Reading nanobody substitutions against a halobacterial output domain-containing protein

The target is a halobacterial output domain-containing protein from Mycobacteriales.

Target sequence: MTTQDDWAPDACTLPTSERPLRIAAFSDLFGHVLRWTRSETTRLDLVLPSDIESAARDLAGRESECCSFFTFTFEVADDHLVMHICVPTSQVVVLDAIETRVSS

Starting nanobody, numbered sequentially along the chain: QWQLVESGGGLVQAGGSLRLSCTASGFTFSTSAMGWYRQTAGNEREWVAWIGSRHYTYYADSVKGRFTISRDNAKNTVYLQMNSLKPEDTAVYYCAALPNNRGYYPPSKYWGQGTPVTVSS

Structure prediction before any mutation:
Amino acid sequence: MTTQDDWAPDACTLPTSERPLRIAAFSDLFGHVLRWTRSETTRLDLVLPSDIESAARDLAGRESECCSFFTFTFEVADDHLVMHICVPTSQVVVLDAIETRVSS
Amino acid sequence: QWQLVESGGGLVQAGGSLRLSCTASGFTFSTSAMGWYRQTAGNEREWVAWIGSRHYTYYADSVKGRFTISRDNAKNTVYLQMNSLKPEDTAVYYCAALPNNRGYYPPSKYWGQGTPVTVSS
């Protein structure tokens, strides 16, 4: 239904050779999403199992280095992790693409 | 109106097994994460397991290797197979659902009525 490679916009600075690995890592993360909420036009919240906290934080760190428009924050609870993904208004289409992938 | 109905609880000796079931209605089961919690008197509910709509499973450390969560979307039912039961597994077990709701502030879980499990030593 959705193409797996089209959601990553050209605004990222990651070299082309690394894009397939990051796309796979994002797809793996999105498969673990228990629930998502678009709480603002510029904010998407992902509820994740706590088991994958280090994978989620690692991906957020790599994305922040190459795509500086992301802001990732985390809330940790006993039974889950919430990953908050924020972008400036100019990058809302990136958040729309992420939302589409997690909702599919 | 949504409903979650648990069954399968009872009395079992340590080392034994039980299988809990939870049948759902009134919401889209196939797109909802489903889970199990447990509660002892005087304590908060403790998370036991989740199964996502894409069938990935997650377990609390205290039950890993002993409990298995599964789902049957055709029957709108989630299961918890509990093996190698210990007295500390004694609790009321609750089915939970996380239905996806666009644009809403903090999501409430849907809860069942609970099914008691007693593990005797």

All structures and binding effects here are computed rather than measured, and they may be mistaken.

Q: The first mutant combines Y58L in the nanobody's CDR2 with N100F in CDR3. Its parent, the starting design, has no reliable modelled position on the target, so the old contacts are unknown. Is the target predicted to be bound less tightly?

A: Yes, less tightly in the prediction. The mutant cannot be placed reliably either, so contacts offer no explanation. The parent stays.

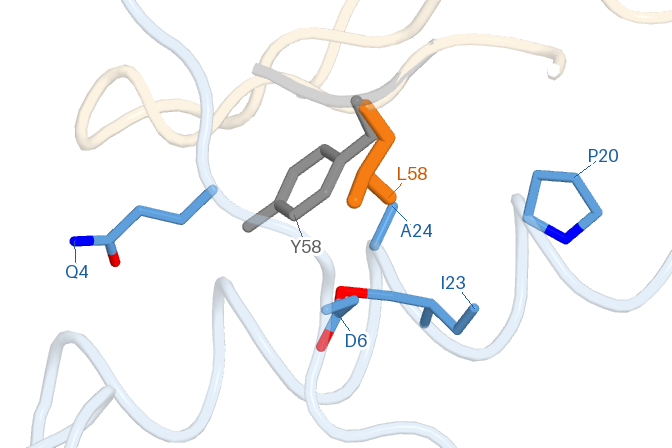
Y58L near target Q4, D6, P20, I23 and A24, with the parent laid onto the mutant's pose, the old side chain gray, the new one orange and target residues blue. Dashes in these pictures mark polar contacts in a single prediction; only those that persist from model to model count as bonds in the text.

Q: N100L and Y104G replace a polar and an aromatic side chain in CDR3, neither with known contacts. The claim is that this mutant is a better predicted binder than the parent. Agree or disagree?

A: Disagree; it is predicted to bind worse. Its placement is too uncertain to show why, and neither substitution is kept.

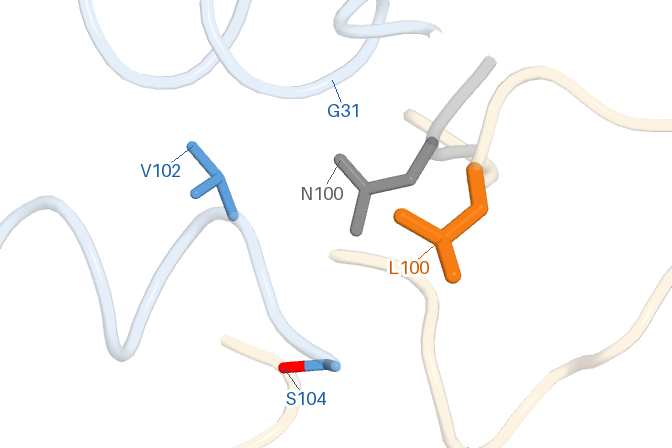
N100L near target G31, V102 and S104, with the parent laid onto the mutant's pose.

Q: N100D and N101Y turn two CDR3 asparagines into an acid and an aromatic residue. Is the predicted effect on affinity enhancing, neutral or detrimental?

A: Detrimental, as computed. Again there is no dependable complex to interpret, and the starting design remains the parent.

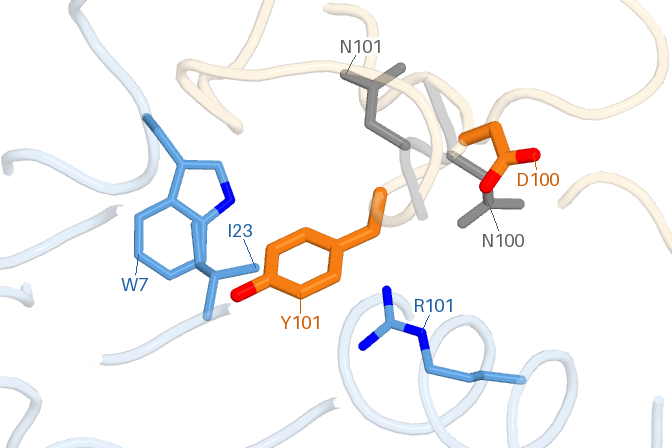
N100D and N101Y near target W7, I23 and R101, with the parent laid onto the mutant's pose.

Q: Y59K adds a positive charge to CDR2, while P107Y exchanges a rigid CDR3 proline for tyrosine. What is the verdict on predicted binding: tighter, looser or the same?

A: Looser, by prediction. Neither parent nor mutant settles convincingly on the target, so the cause is unclear. The pair is dropped.

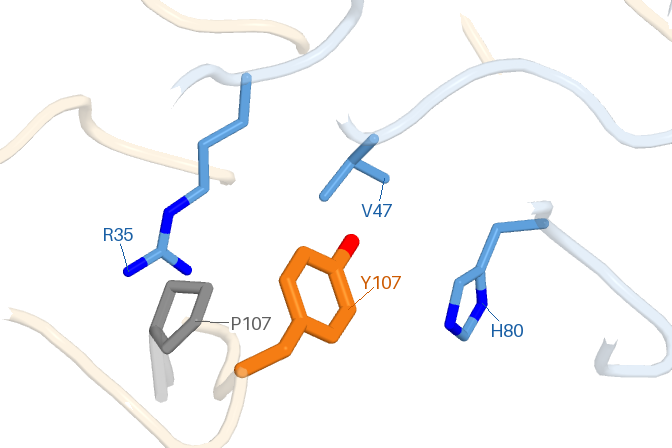
P107Y with target R35, V47 and H80.

Q: N101G and P107G put glycine at two CDR3 positions whose contacts in the parent are unknown. Does this damage predicted binding?

A: It doesn't; predicted binding improves greatly, and the complex becomes well defined. Binder G101 forms backbone-to-backbone hydrogen bonds with W36 and R38 on a target strand, while G107 only grazes target R35 and H80. Glycine allows backbone angles that other residues resist, which may let the loop lie along the strand, though the two substitutions cannot be credited separately. This mutant becomes the parent.

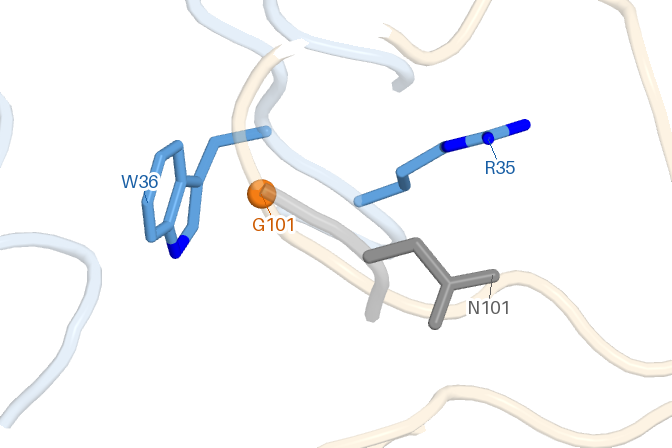
N101G with target R35 and W36.

Q: In CDR1, A33 rests against target L34. In CDR3, P106 sits against target D45 and V82 and hydrogen-bonds through its backbone to target R35. Is the target expected to be bound less tightly after A33G and P106L?

A: Yes, far less tightly in the prediction, and the nanobody no longer has a clear placement. Losing alanine's methyl group, proline's rigidity or both could be responsible. The parent stays.

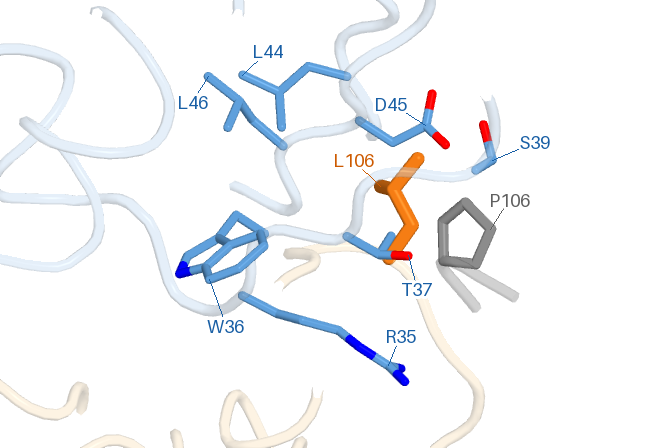
P106L laid onto the parent's pose, near target R35, W36, T37 and D45.

Q: In CDR3, the backbone of Y105 hydrogen-bonds to target R35, and G107 lightly brushes target R35 and H80. The claim is that Y105D with G107N makes a better predicted binder. Agree or disagree?

A: Agree, it is predicted to bind better. D105 keeps the backbone bond, and N107 hydrogen-bonds to target E75 and H80. An amide can both donate and accept hydrogen bonds, which plausibly suits this polar patch, although D105 may also contribute. Both substitutions pass into the parent.

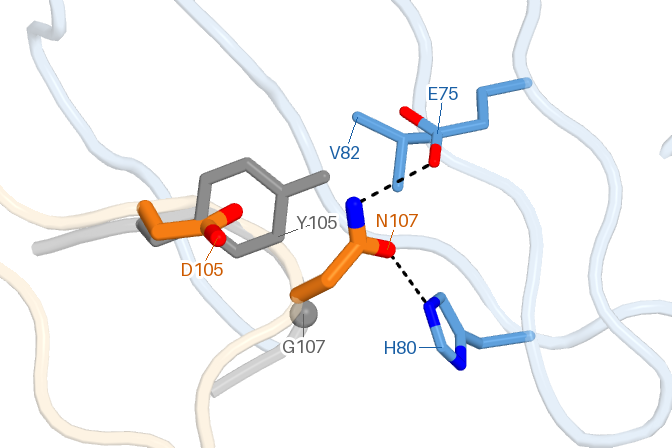
G107N and Y105D with target E75, H80 and V82.

Q: P106L now comes alone, replacing the proline that touches target D45 and V82 and bonds through its backbone to target R35. Is the predicted effect on affinity enhancing, neutral or detrimental?

A: Strongly detrimental, as modelled. L106 keeps the backbone bond and touches target T37 and D45. Elsewhere, binder G101 and G103 lose their bonds to target R38, and binder L98 leaves target L34. New links from binder R54 to target R101 and from binder R102 to target D96 apparently cannot compensate. Proline probably holds the loop in a shape that matches the strand, and it is retained.

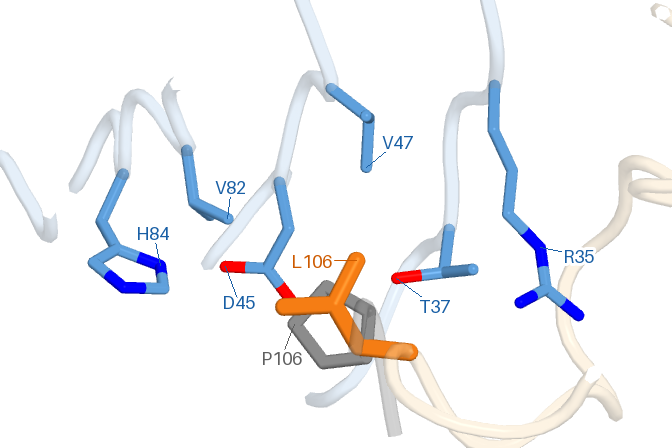
P106L with target R35, T37, D45 and V82.

Q: S108Y enlarges a CDR3 serine that hydrogen-bonds to target R35 through both backbone and side chain. What is the verdict on predicted binding: tighter, looser or the same?

A: About the same, by prediction. Y108 keeps only the backbone bond, and binder R54 gains a bond to the backbone of target R101. The serine hydroxyl seems dispensable, but the parent stays.

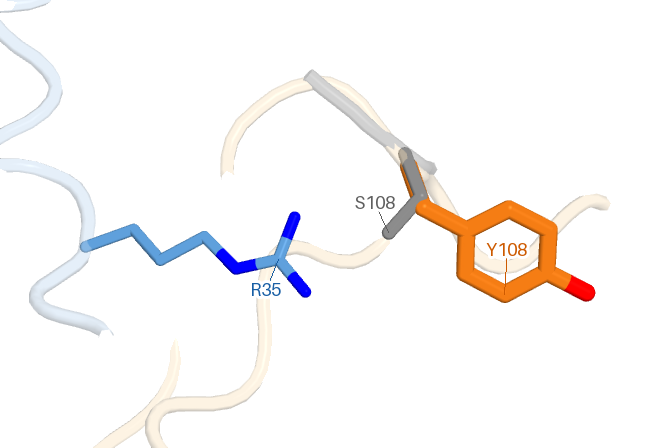
S108Y with target R35.

Q: L98E and S108D add two acids to CDR3, where L98 lies against target L34 and R35, and S108 hydrogen-bonds to that same arginine. Does this damage predicted binding?

A: It does; predicted binding suffers badly. E98 forms a salt bridge with target R35 but loses target L34, D108 keeps only the backbone bond, and binder W50 loses its bond to the backbone of target D79. The salt bridge may not repay the cost of putting a charge where leucine made nonpolar contact, though S108D could share the blame. Neither is kept.

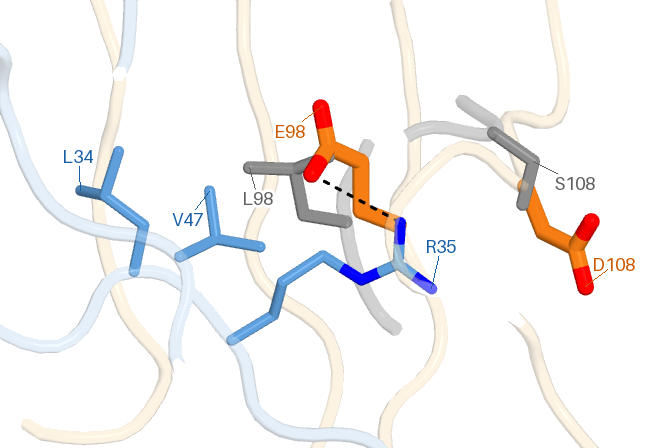
L98E and S108D with target L34, R35 and V47.

Q: Binder L98 touches target L34 and R35, while binder N100 lies against target W36 and hydrogen-bonds to its backbone. Is the target expected to be bound less tightly after L98Q and N100I?

A: Yes, much less tightly as computed, with no trustworthy pose remaining. Glutamine makes a nonpolar contact polar, and isoleucine's side chain cannot hydrogen-bond, so either could be the cause. The parent stays.

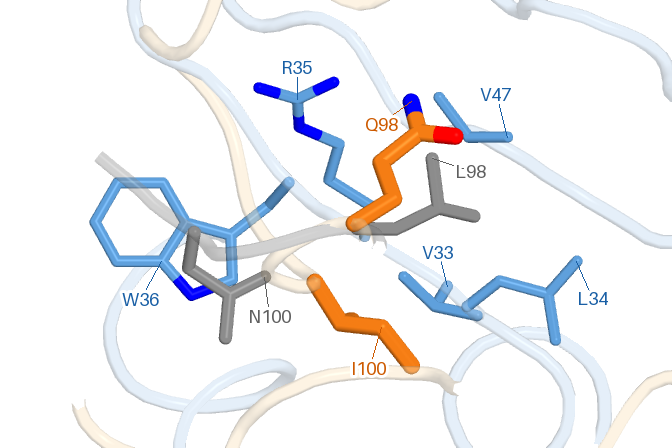
L98Q and N100I laid onto the parent's pose, near target L34, R35 and W36.

Q: G101A and G103L add side chains where the CDR3 backbone pairs with the target's, G101 with target W36 and R38, and G103 with target R38. The claim is that this mutant is a better predicted binder. Agree or disagree?

A: Disagree; it is predicted to bind far worse, and its position becomes uncertain. Side chains here may crowd the strand or disfavor the loop's backbone angles. Both glycines stay.

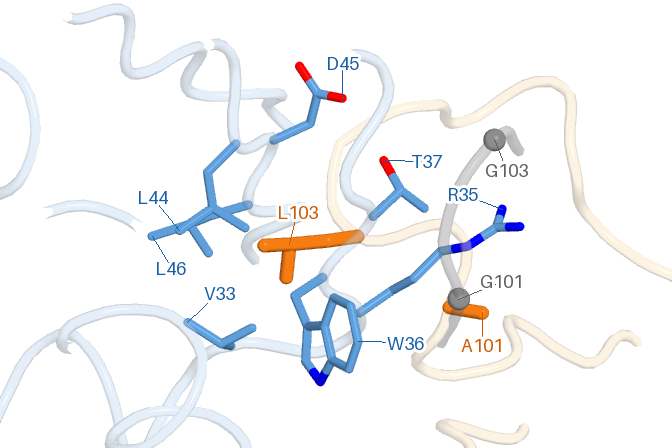
G101A and G103L laid onto the parent's pose, near target R35, W36, T37 and D45.

Q: In CDR3, Y104 leans on target T37 and S108 hydrogen-bonds to target R35. Is the predicted effect of Y104K with S108I enhancing, neutral or detrimental?

A: Roughly neutral, as modelled. K104 still touches target T37, I108 keeps the backbone bond, and binder R102 gains a salt bridge with target D96. Lysine's long carbon chain may stand in for the ring, and position 108 again manages without serine's hydroxyl. The parent is unchanged.

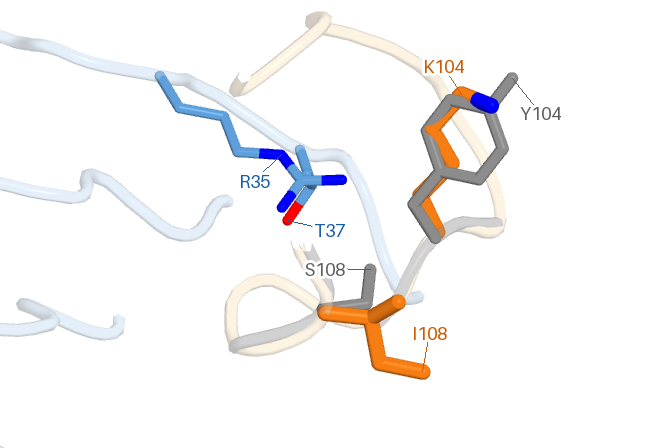
Y104K and S108I with target R35 and T37.

Q: Binder P99 bonds through its backbone to target R35, and binder N100 touches target W36 and bonds to its backbone. What is the predicted verdict on P99L with N100S: tighter, looser or the same binding?

A: About the same, by prediction. Both new residues preserve those contacts, probably because one bond needs only backbone and serine's hydroxyl can supply the other. Binder G103 loses its bond to target R38, while binder R102 gains contact with target W36 and a salt bridge with target D96. The parent stays.

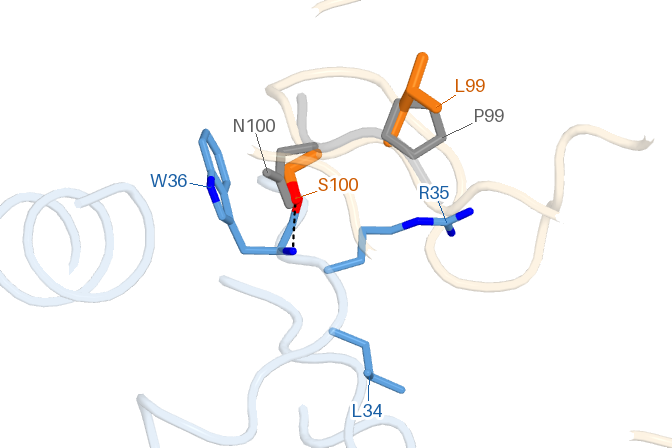
P99L and N100S with target L34, R35 and W36.

Q: Binder G101 pairs with the backbone of target W36 and R38. Binder R102 forms a salt bridge with target E99 while lying against the similarly charged target R38. Do G101V and R102K damage predicted binding?

A: They do; predicted binding suffers severely. Neither new residue holds a lasting contact, binder G103 loses its bond to target R38, and binder Y104 moves from target T37 to R35. Branched valine probably disrupts the backbone pairing, although the loss of arginine may matter too. Both are discarded.

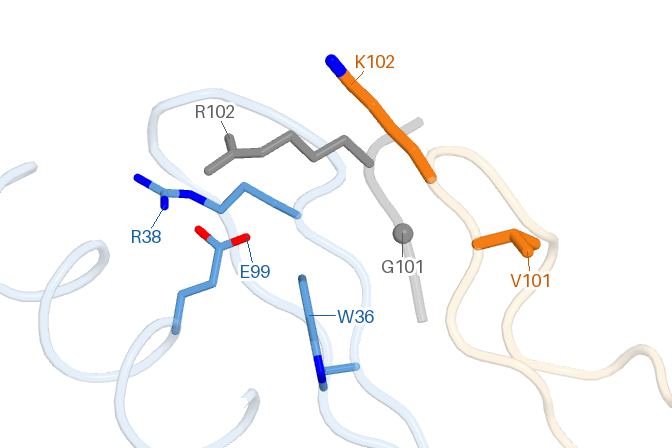
G101V and R102K with target W36, R38 and E99.

Q: In CDR2, Y56 covers target G31, and Y58 hydrogen-bonds to target H32 while touching target L34 and P49. Is the target expected to be bound less tightly after Y56G and Y58V?

A: Yes, less tightly in the prediction. G56 makes no consistent contact, V58 reaches only target P49, and binder R54 loses its bond to the backbone of target F30. The smaller residues seem unable to span this surface, so the tyrosines stay.

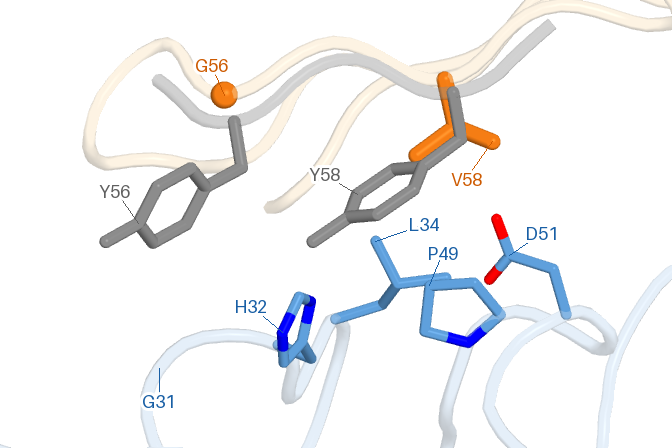
Y56G and Y58V with target G31, H32, L34 and P49.

Q: G52N gives a side chain to a CDR2 glycine that only just reaches target L34. The claim is that this mutant is a better predicted binder. Agree or disagree?

A: Agree, it is predicted to bind better. N52 rests against target L34 and hydrogen-bonds to the backbone of target G31. The gain belongs to this one substitution, likely because asparagine fills a small gap and finds a polar partner there. This mutant becomes the parent.

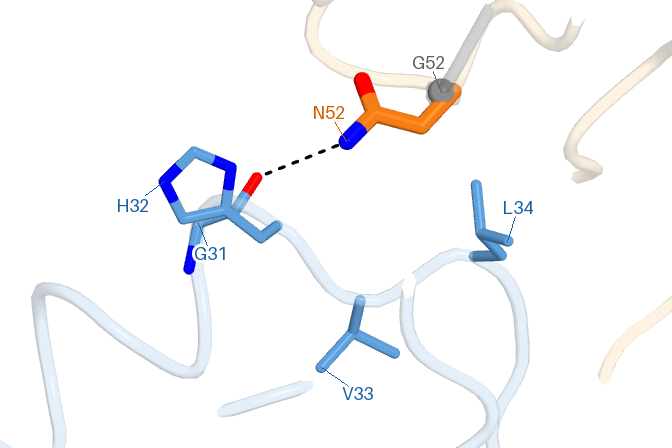
G52N with target G31, H32, V33 and L34.

Q: N100Y replaces the CDR3 asparagine that touches target W36 and hydrogen-bonds to its backbone. Is the predicted effect on affinity enhancing, neutral or detrimental?

A: Detrimental, as computed. Y100 lies against target R35 and W36 but loses the hydrogen bond. Since serine kept that bond and was tolerated, a small polar group appears more useful here than extra bulk. N100 stays.

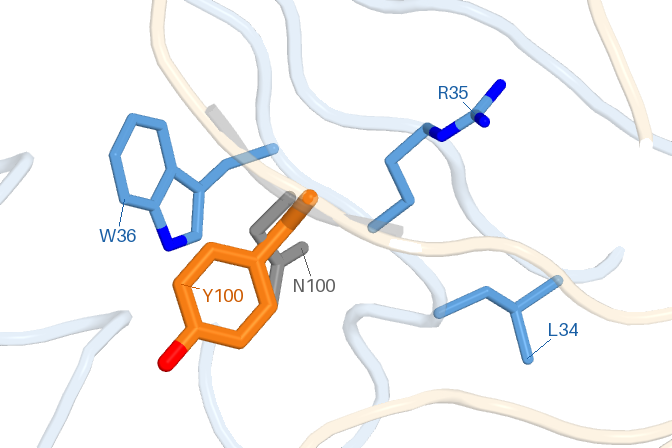
N100Y with target L34, R35 and W36.

Q: Binder N52 bonds to the backbone of target G31 and touches target L34, while binder P106 contacts target R35, D45 and V82. What is the predicted verdict on N52Y with P106Y: tighter, looser or the same binding?

A: Far looser, by prediction. Y52 touches target L34, R35 and H80 but gives up the bond to G31. Y106 keeps proline's partners and adds target T37, E75 and H84. However, the nanobody shifts, separating its A33 from target L34 and its framework Y37 from target D79. The large rings may gain local contacts at the expense of the overall fit. Neither is kept.

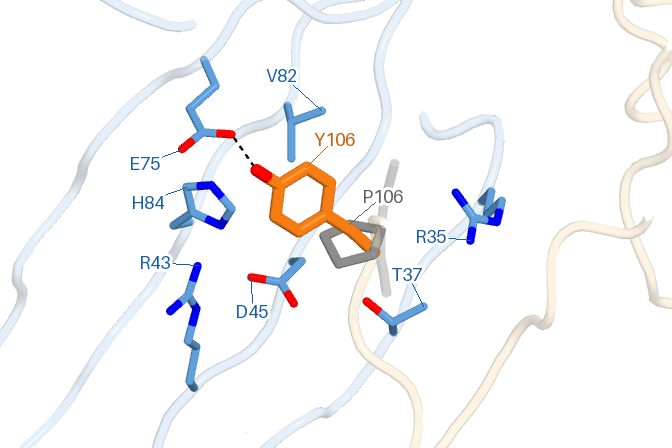
P106Y with target R35, T37, D45, E75, V82 and H84.

The best design of the series carries G52N, N101G, Y105D and P107N relative to the start, and it is predicted to bind far better, with a well-defined interface.

Final sequence: QWQLVESGGGLVQAGGSLRLSCTASGFTFSTSAMGWYRQTAGNEREWVAWINSRHYTYYADSVKGRFTISRDNAKNTVYLQMNSLKPEDTAVYYCAALPNGRGYDPNSKYWGQGTPVTVSS

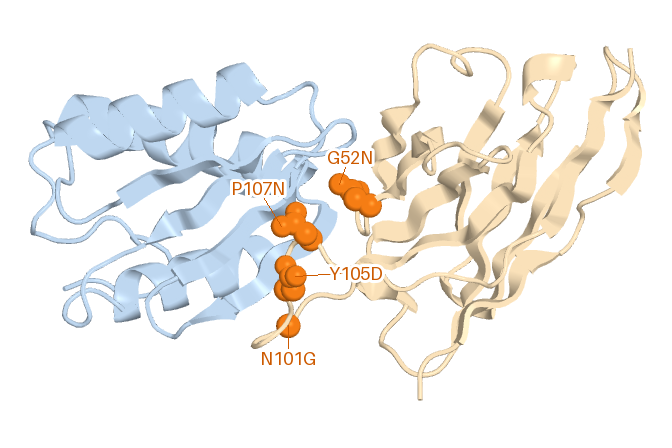
The final complex, with the target pale blue, the binder pale orange and the side chains that differ from the start as orange spheres.

The predictions favor a CDR3 whose backbone pairs with the target strand from R35 to R38, with glycine at binder positions 101 and 103 and proline at 106. Around these, they favor leucine at 98 against target L34, a small hydrogen-bonding side chain at 100, and asparagine at 107 for target E75 and H80. Binder R102 reaches the acidic target residues D96 and E99, though its contribution is never isolated.

Target L34 is also surrounded by binder A33, W50, N52 and Y58, while framework Y37 and W47 meet target D79. In CDR2, the predictions favor a compact amide at 52 and keeping the tyrosine pair at 56 and 58. Binder positions 99, 104 and 108 appear more tolerant. The changes to avoid, with the caution that most come from paired substitutions, are side chains at 101 and 103, polar or charged residues at 98, large or nonpolar residues at 100, and added bulk at 52 or 106.